The target was a DUF3320 domain-containing protein from Pseudomonas viridiflava, and the stretch used may be a single domain of it. The site lay across helices near its N-terminus and a loop farther along the chain, mixing hydrophobic and charged side chains.

The target's sequence: CVLIEIAVDVVRIEGPGHTDELVSHIRDAWGAKRAGSRIQDAVERAIDVAVRQNSVVRDGVWLAMAGAPVVPRDRSQVSSLTLRRAEYLPEAELAEAIVIVVARNFGANRDQVVERVARAIGIRAISASVRERVAAMVEHVVACGRLVDEEGLLKVRE

The starting design, a 64-residue minibinder with three helices: MSEEELKKLKENIDKFRERLKESYKDTDDESRKKMFKAIDKHYEKMLKLAEEGKLPKEFIELMQ

Backbone model:
């Protein structure tokens, strides 16, 4: 079905991403001139089919392509301010950015990680909520064993 | 499907393509440029299927 193909393409191009944002983009891409509830239902059904077919993976509020590597994205050129908001920064993307920053700097403290991750994903002005999101993800990445905390200096686990 | 119904369907698809084109016309966001190209290809496919009488009825209803 063409709508399913459109939904998969949106997730492929813009994902990983928040379900609400991706649904909105799929709906907008369809360009229907009629009531939004009918197209909204059709879009949601198309996503459900793509998940059942294992083309798309749903993880809580996040949608992503099945089997695709997660790569941090630079949002500095994105015209939509919504994509820079803390709640729309995918957790998997933040985790990868954190590991990359620590690895490239041969270690980093938490303040350095927050600053450099924000820069890497294209955020100029670091809001308190962005700082809090990145800091929480640092603790998660340490807890799951991808980073080692050596008296405040974070390093990639060997 | 009658020739008249096919003509109206093609007109609706063309209107959707023009709306899409206007929505993405002046973007310099690379992701949105890729999005326009991907979606426009799907509309082109829909026109071809409509001409061949193979476009699913559910899709025709969504174009209303």
């Amino acid at each position: 079905c063409v709508l399913i193909e459109i939904a998969v393409d949106v997730v492929r191009i813009e994902g990983p991403g928040h379900t609400d944002e991706l649904v909105s983009h799929i709906r907008d891409a369809w360009g229907a001139k009629r009531a939004g509830s009918r197209i909204q239902d059709a879009v949601e059904r198309a996503i459900d089919v793509a998940v059942r077919q294992n083309s798309v993976v749903r993880d809580g509020v996040w949608l992503a392509m099945a089997g695709a590597p997660v790569v941090p994205r630079d949002r500095s050129q994105v015209s939509s301010l919504t994509l820079r908001r803390a709640e729309y920064l995918p957790e998997a993307e933040l985790a990868e950015a954190i590991v990359i920053v620590v690895a490239r700097n041969f270690g980093a403290n938490r303040d350095q990680v927050v600053e450099r991750v924000a820069r890497a994903i294209g955020i100029r002005a670091i809001s308190a909520s962005v700082r809090e999101r990145v800091a929480a993800m640092v603790e998660h990445v340490v807890a799951c064993g991808r980073l080692v905390d050596e008296e405040g200096l974070l390093k990639v686990r060997e | 499907m009658s020739e008249e119904e096919l003509k109206k369907l093609k007109e609706n698809i063309d209107k959707f393509r023009e709306r899409l084109k206007e929505s993405y016309k002046d973007t310099d966001d690379e992701s949105r440029k890729k999005m326009f190209k991907a979606i426009d290809k799907h509309y082109e496919k829909m026109l071809k299927l409509a001409e061949e009488g193979k476009l699913p009825k559910e899709f025709i209803e969504l174009m209303q």

Every structure and binding effect here was computed, and none was tested at the bench. The starting design had no reliably predicted position on the target. A script made each mutant from the best design so far, and edits were carried forward only when the prediction improved.

We began with the binder's Ile39 to Val, in helix 2, where no contacts could yet be assigned. Predicted engagement of the target was essentially unchanged. The slightly smaller side chain left the docking just as uncertain, and the edit was dropped.

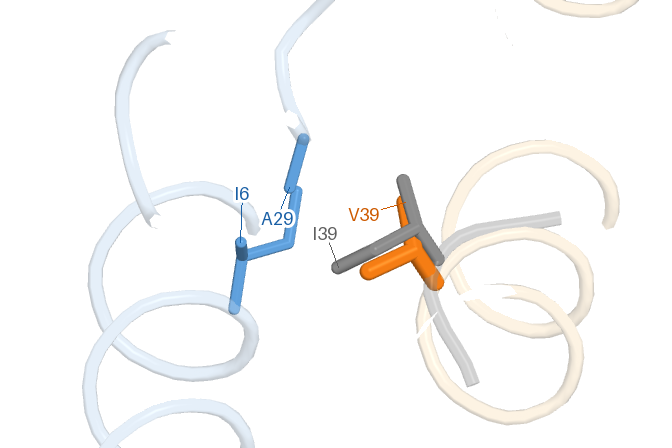
Ile39 to Val near target Ile6 and Ala29, with the old side chain in gray, the new one in orange and the target's residues in blue. Throughout, dashed lines are the polar contacts of just the one model drawn; the text follows the consensus of the predictions, so the two can differ.

Next came Asn12 to Ser in helix 1, again with no known partners for the old residue. Predicted binding strength seemed level with the starting design. The serine made no lasting contact with the target, which may be why it mattered little.

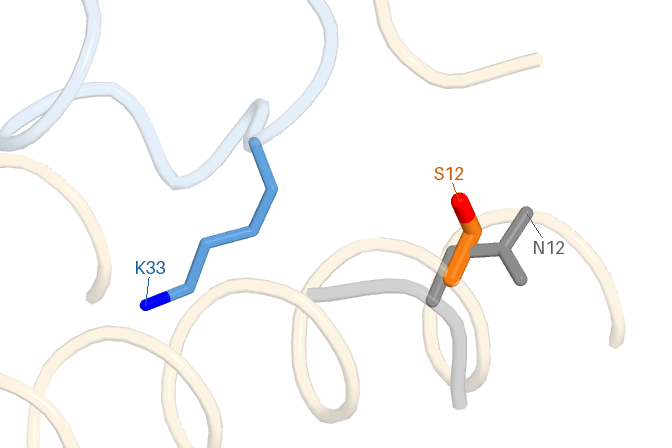
Asn12 to Ser, with target Lys33.

One mutant combined Arg19 to Gly in helix 1 with Gln64 to Glu at the C-terminus, neither position having defined contacts. With both swapped in, the model gave a stronger binder, and this became the best design so far. The binder now had a recognizable pose, in which Gly19 grazed target Gly31 and Lys33 and Glu64 held no steady contact. Those contacts did not explain the gain, and the pairing obscured which edit was responsible.

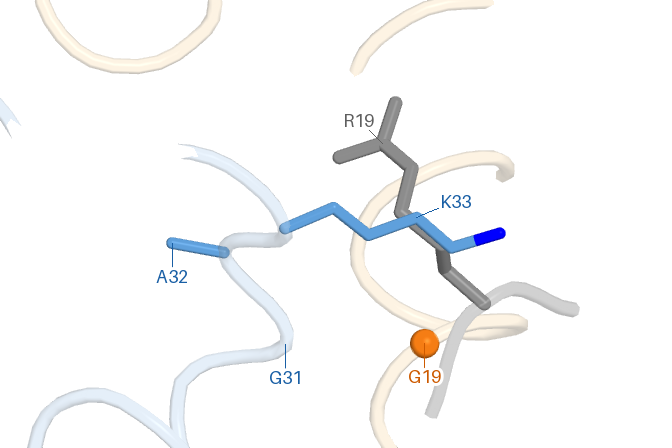
Arg19 to Gly, with target Gly31, Ala32 and Lys33.

Then Gly19 to Arg was paired with Leu62 to Tyr. The glycine had only brushed the target, while the leucine, in helix 3, rested against target Arg38, Ile39 and Ala42. The result was a predicted loss of engagement. The binder no longer docked reliably, and this mutant alone could not say which edit was to blame.

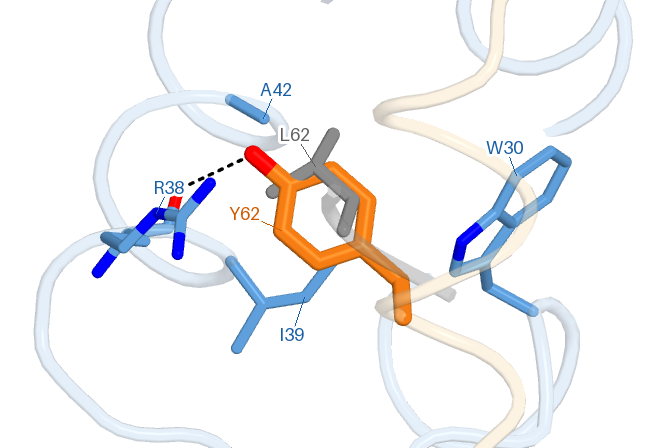
Leu62 to Tyr, with target Trp30, Arg38, Ile39 and Ala42.

Gly19 to Arg was also tried by itself, at that light contact with target Gly31 and Lys33. Computed binding strength seemed on a par with the best design so far. The arginine hydrogen-bonded to the backbone of target Gly31 and lay against Lys33, while binder Lys34 gained target Ile13 and binder Leu20 lost target Ala29. Gly19 stayed, but apparently was not essential, which pointed indirectly to Glu64 for the earlier gain.

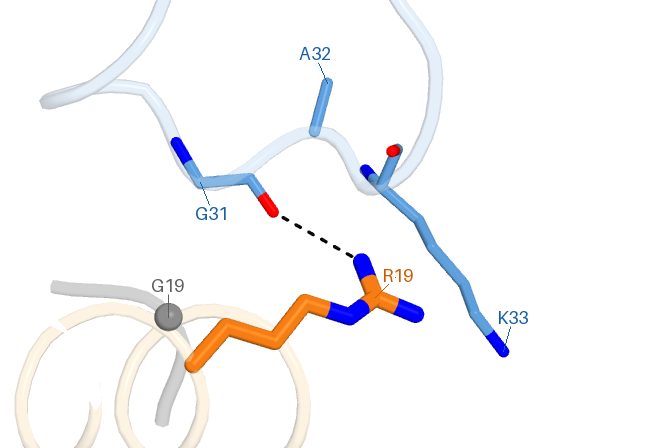
Gly19 to Arg, with target Gly31, Ala32 and Lys33.

Leu62 to Tyr had its own test, replacing the side chain nestled against target Arg38, Ile39 and Ala42. Swapping it in gave a weaker binder in the model. Once more there was no dependable pose, so this edit sufficed to account for the paired mutant's loss. A long, rigid ring with a polar tip probably did not fit where leucine did.

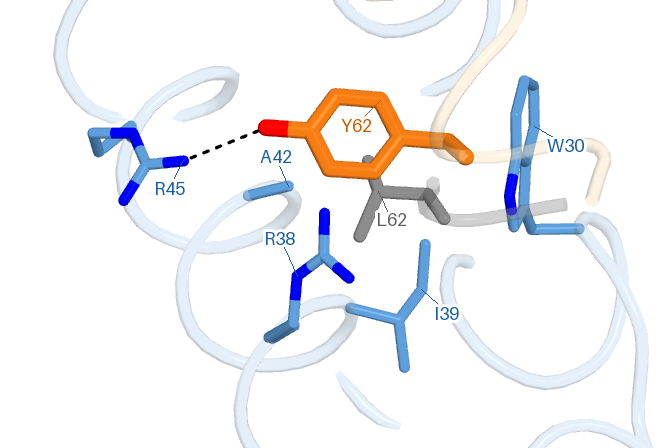
Leu62 to Tyr, with target Trp30, Arg38, Ile39, Ala42 and Arg45.

Next door in helix 3, Met63 to Leu changed a residue lying on target Trp30. The predicted effect on engagement was negligible. Leucine leaned on the same tryptophan, suggesting that either hydrophobic side chain could serve, and Met63 remained.

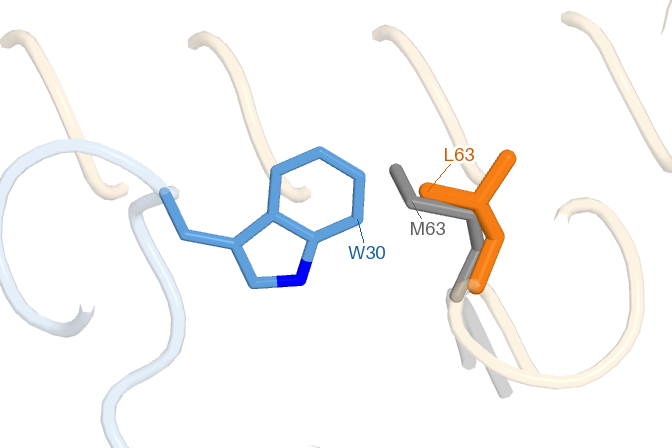
Met63 to Leu, with target Trp30.

Asp29 to Pro altered the start of helix 2, where the aspartate had no consistent partner on the target. Predicted binding strength was far higher, and this mutant became the best design so far. Pro29 settled against target Gln77, and the whole pose shifted. Binder Phe16 moved from target Gly31 onto Ile6 and Ala29, and binder Ser23 hydrogen-bonded to the backbone of target His25. Binder Arg32 gave up a salt bridge to target Glu14, and binder Ile39 left target Ile6. Proline suits the first turn of a helix and restricts the backbone, so it may have shaped the adjoining loop in favor of the new pose.

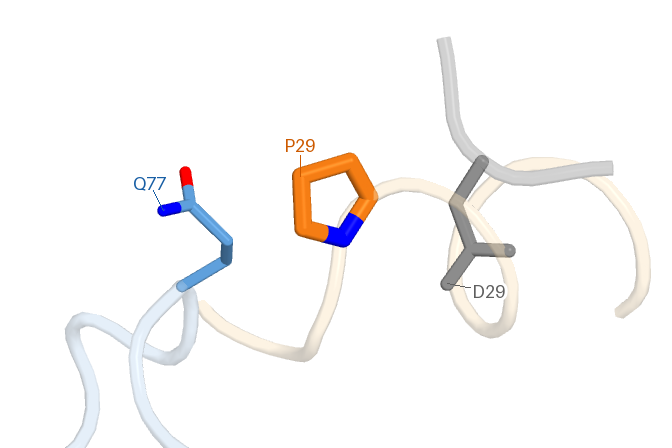
Asp29 to Pro, with target Gln77.

Leu62 to Tyr returned in this new setting. The leucine now sat among target Trp30, Arg38, Ile39 and Ala42, with backbone hydrogen bonding to target Trp30 and Arg34. With tyrosine there, the design was predicted to be a much weaker binder. Its placement again became uncertain, reinforcing the impression of a snug hydrophobic pocket with no room for the ring.

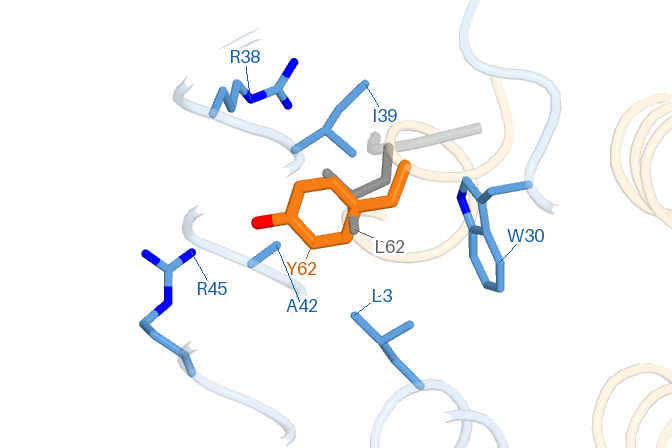
Leu62 to Tyr, with target Leu3, Trp30, Arg38, Ile39, Ala42 and Arg45.

In the loop before helix 2, the binder's Asp28 to Tyr replaced a residue that only skimmed target Asp74, Gln77 and Val78. The outcome for predicted engagement was a large improvement, making this the best design so far. Tyr28 lay against target Arg73, Arg75, Val78 and Leu83 and hydrogen-bonded to Arg75. Neighboring binder Thr27 also gained a hydrogen bond and close contact with target Glu14. The ring likely suited this patch because it could cover both hydrophobic side chains and the long stems of the arginines while still offering a polar group.

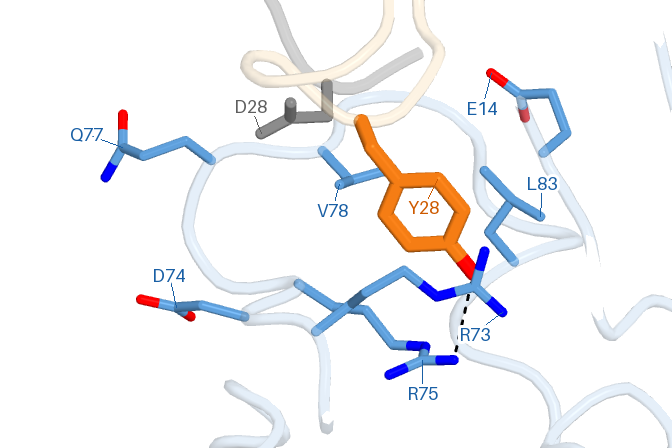
Asp28 to Tyr, with target Glu14, Arg73, Asp74, Arg75, Gln77, Val78 and Leu83.

Lys15 to Met, in helix 1, changed a residue with only a glancing contact to target Ala29. Modeled binding strength seemed no different. Methionine made the same faint contact, presumably too peripheral for its hydrophobicity to count, and Lys15 was kept.

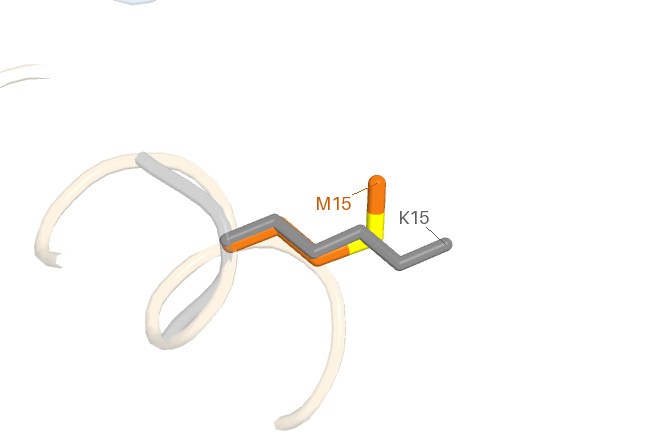
Lys15 to Met, with no target residue close enough to be drawn.

Met35 to Ile, in helix 2, involved a side chain spread over target Val10, Ile13 and Glu14. Swapping it in left a design expected to bind much as before, so Met35 stayed. The shorter isoleucine kept target Ile13 and Glu14 but missed Val10, and binder Tyr24 lost target Glu14. Meanwhile binder Leu20 reached target Ile6 and Ile26, so gains and losses may have balanced.

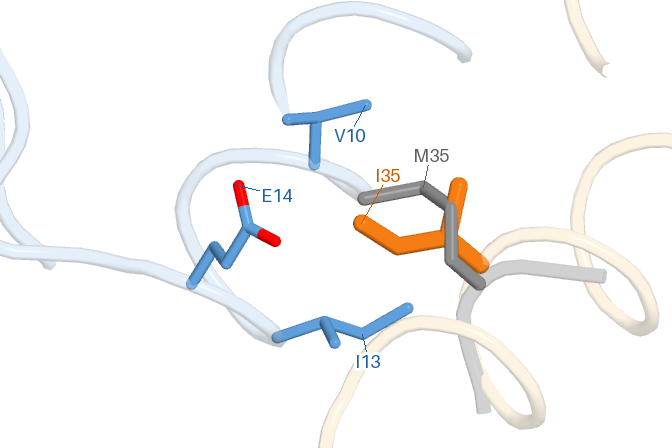
Met35 to Ile, with target Val10, Ile13 and Glu14.

Glu30 to Ile, early in helix 2, replaced a residue at the fringe of target Arg73. Engagement was predicted to stay about the same, and the edit was set aside. The isoleucine found no regular partner, binder Asp26 lost its hold on target Ser80, and binder Tyr28 lost target Val78. Apparently those particular contacts could loosen at little cost.

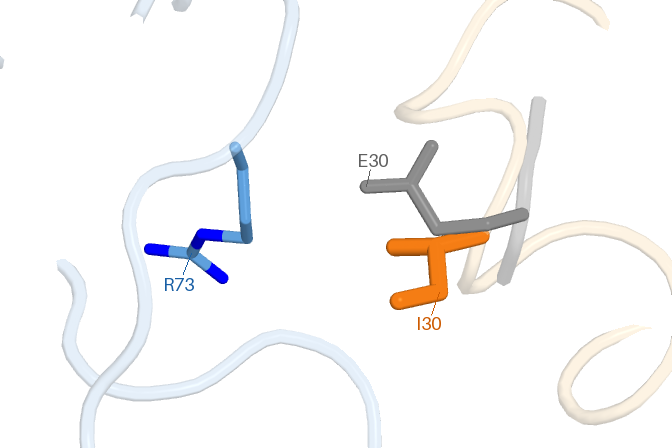
Glu30 to Ile, with target Arg73.

Another mutant joined Thr27 to Ile with Phe59 to Lys. The loop threonine had touched and hydrogen-bonded to target Glu14, and the phenylalanine in helix 3 had covered target Val2. Predicted binding strength fell below that of the best design so far. Ile27 contacted target Glu14 and Leu83 without the hydrogen bond, and Lys59 hardly reached target Val2 and Leu3. Binder Leu62 and Met63 also lost target Ala42 and Trp30, respectively. Either the missing polar bond or the looser hydrophobic packing could have been responsible.

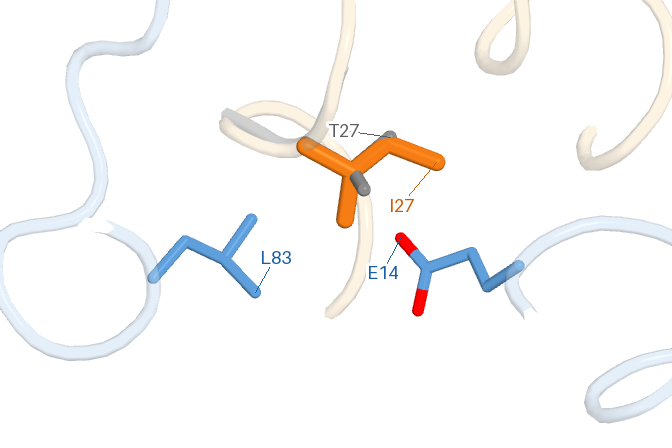
Thr27 to Ile, with target Glu14 and Leu83.

Met35 to His came with Glu64 to Trp. The methionine lay over target Val10, Ile13 and Glu14, and the terminal glutamate just brushed target Arg34. With both swapped in, the design was predicted to bind about as well, and neither was adopted. His35 traded target Val10 for a hydrogen bond to Glu14, Trp64 remained marginal, and the binder's loop shed some contacts. Both positions looked tolerant by this stage, although opposing effects could have canceled.

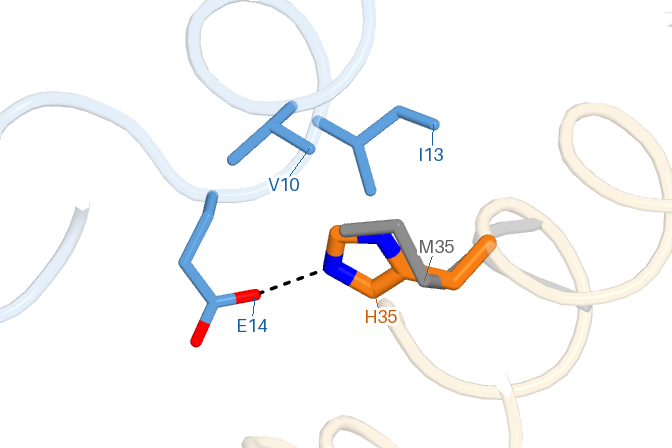
Met35 to His, with target Val10, Ile13 and Glu14.

Leu20 to Glu, in helix 1, was tried with Leu49 to Ile, in helix 2. Leu20 had rested on target Ala29, while Leu49 scarcely met target Val2. The modeled outcome for engagement was a loss. Glu20 lay against target Ile26, Ile49 stayed marginal, and binder Phe16 came away from target Ile6 and Ala29. A charge in this hydrophobic patch was the likelier cause, though the edits were never separated.

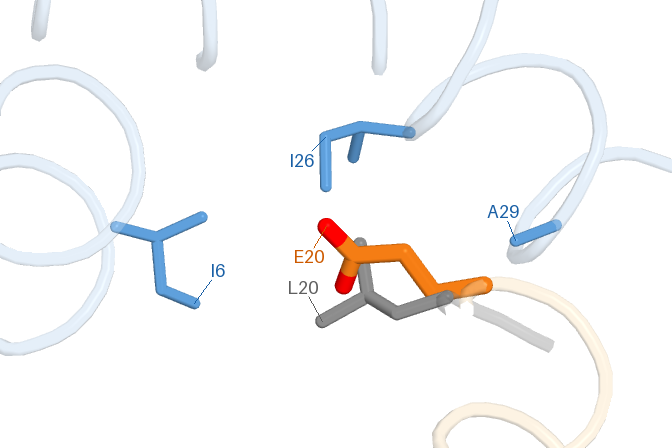
Leu20 to Glu, with target Ile6, Ile26 and Ala29.

Phe16 to Leu was combined with Tyr28 to Asp. The phenylalanine in helix 1 had spanned target Ile6, Ala29 and Trp30, and the tyrosine had covered target Arg73, Arg75, Val78 and Leu83, hydrogen-bonding to Arg75. Computed binding strength seemed lower than for the best design so far. Leu16 retained only target Trp30, and Asp28 merely grazed target Gln77 and Val78. Since Asp28 had already fared worse than tyrosine, the cost of shrinking Phe16 remained unknown.

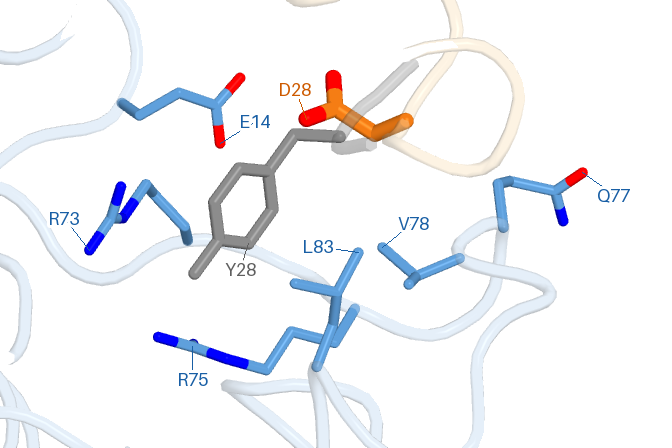
Tyr28 to Asp, with target Glu14, Arg73, Arg75, Gln77, Val78 and Leu83.

Tyr28 to Lys put a flexible, positive side chain in place of the ring on that same arginine-rich patch. Swapping it in produced a far weaker binder in the prediction. Lysine made only slight contact with target Asp74 and Val78, and the loop lost hydrogen bonds from binder Asp26 to target Ser80 and from binder Thr27 to target Glu14. Repulsion from the arginines may have contributed, but since aspartate also did poorly, the missing ring was the more general explanation.

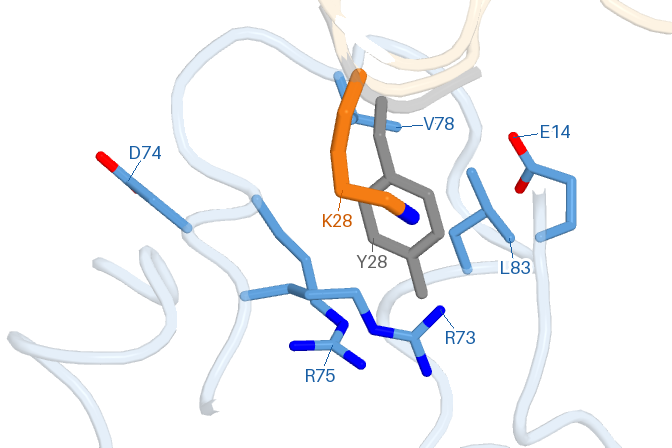
Tyr28 to Lys, with target Glu14, Arg73, Asp74, Arg75, Val78 and Leu83.

Tyr28 to Asp was also paired with Met63 to Leu, changing the ring on target Arg73, Arg75, Val78 and Leu83 and the methionine on target Trp30. Predicted engagement declined. Asp28 again only skimmed target Gln77 and Val78, and binder Thr27 lost target Glu14. Leu63 made a backbone hydrogen bond to target Arg34 in place of the tryptophan contact. The leucine edit had been neutral in an earlier design, so losing the tyrosine probably drove the decline.

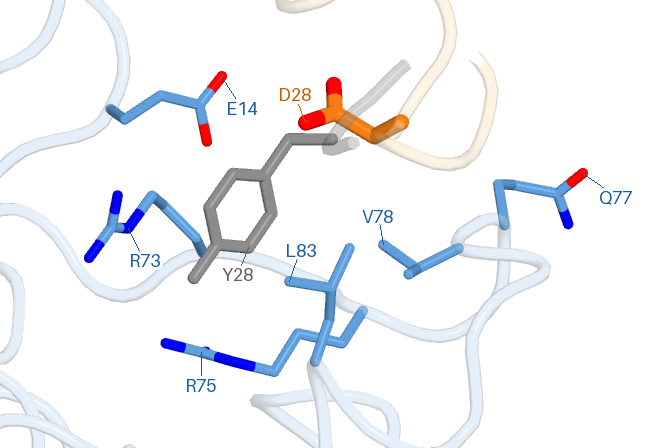
Tyr28 to Asp, with target Glu14, Arg73, Arg75, Gln77, Val78 and Leu83.

The best design overall carried Arg19 to Gly, Asp28 to Tyr, Asp29 to Pro and Gln64 to Glu. It was predicted to bind far better than the starting design, with a confidently modeled interface.

Its sequence: MSEEELKKLKENIDKFREGLKESYKDTYPESRKKMFKAIDKHYEKMLKLAEEGKLPKEFIELME

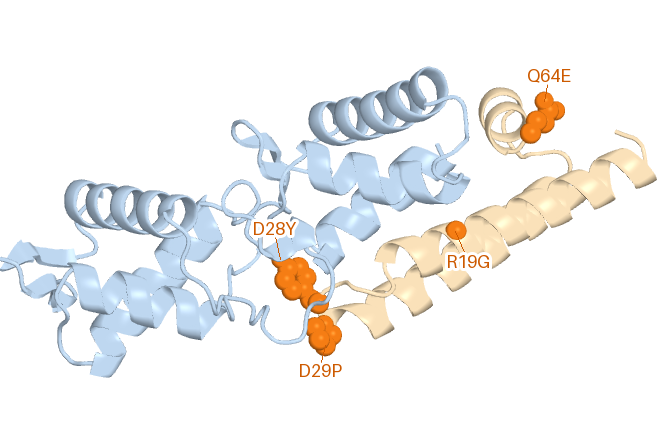
The whole final complex, with the target in pale blue, the binder in pale orange and the side chains that differ from the start as orange spheres.

So what did this target want? Most clearly, the predictions favored tyrosine at binder position 28, against target Arg73, Arg75, Val78 and Leu83, followed by proline at 29 to open helix 2. They also favored leucine at binder position 62, beside target Trp30, Ile39 and Ala42.

Less direct evidence, from paired edits, supported hydrophobic side chains at binder positions 16, 20 and 59, on the surface formed by target Val2, Ile6, Ala29 and Trp30, and a hydrogen-bonding residue at 27 facing target Glu14. The final model also had binder Ser31 bonded to target Glu14, binder His42 to target Asp9, and salt bridges from binder Lys45 to target Glu5 and binder Glu61 to target Arg38, though none of those positions was varied. Binder positions 15, 19, 30, 35 and 63 tolerated the alternatives tried.

The predictions argued against aspartate or lysine at binder position 28, against tyrosine at 62 and, more tentatively, against charges at 20 or 59. Above all, they favored a binder with an aromatic ring on the target's arginine-rich patch and a compact hydrophobic side chain in the pocket beside target Trp30.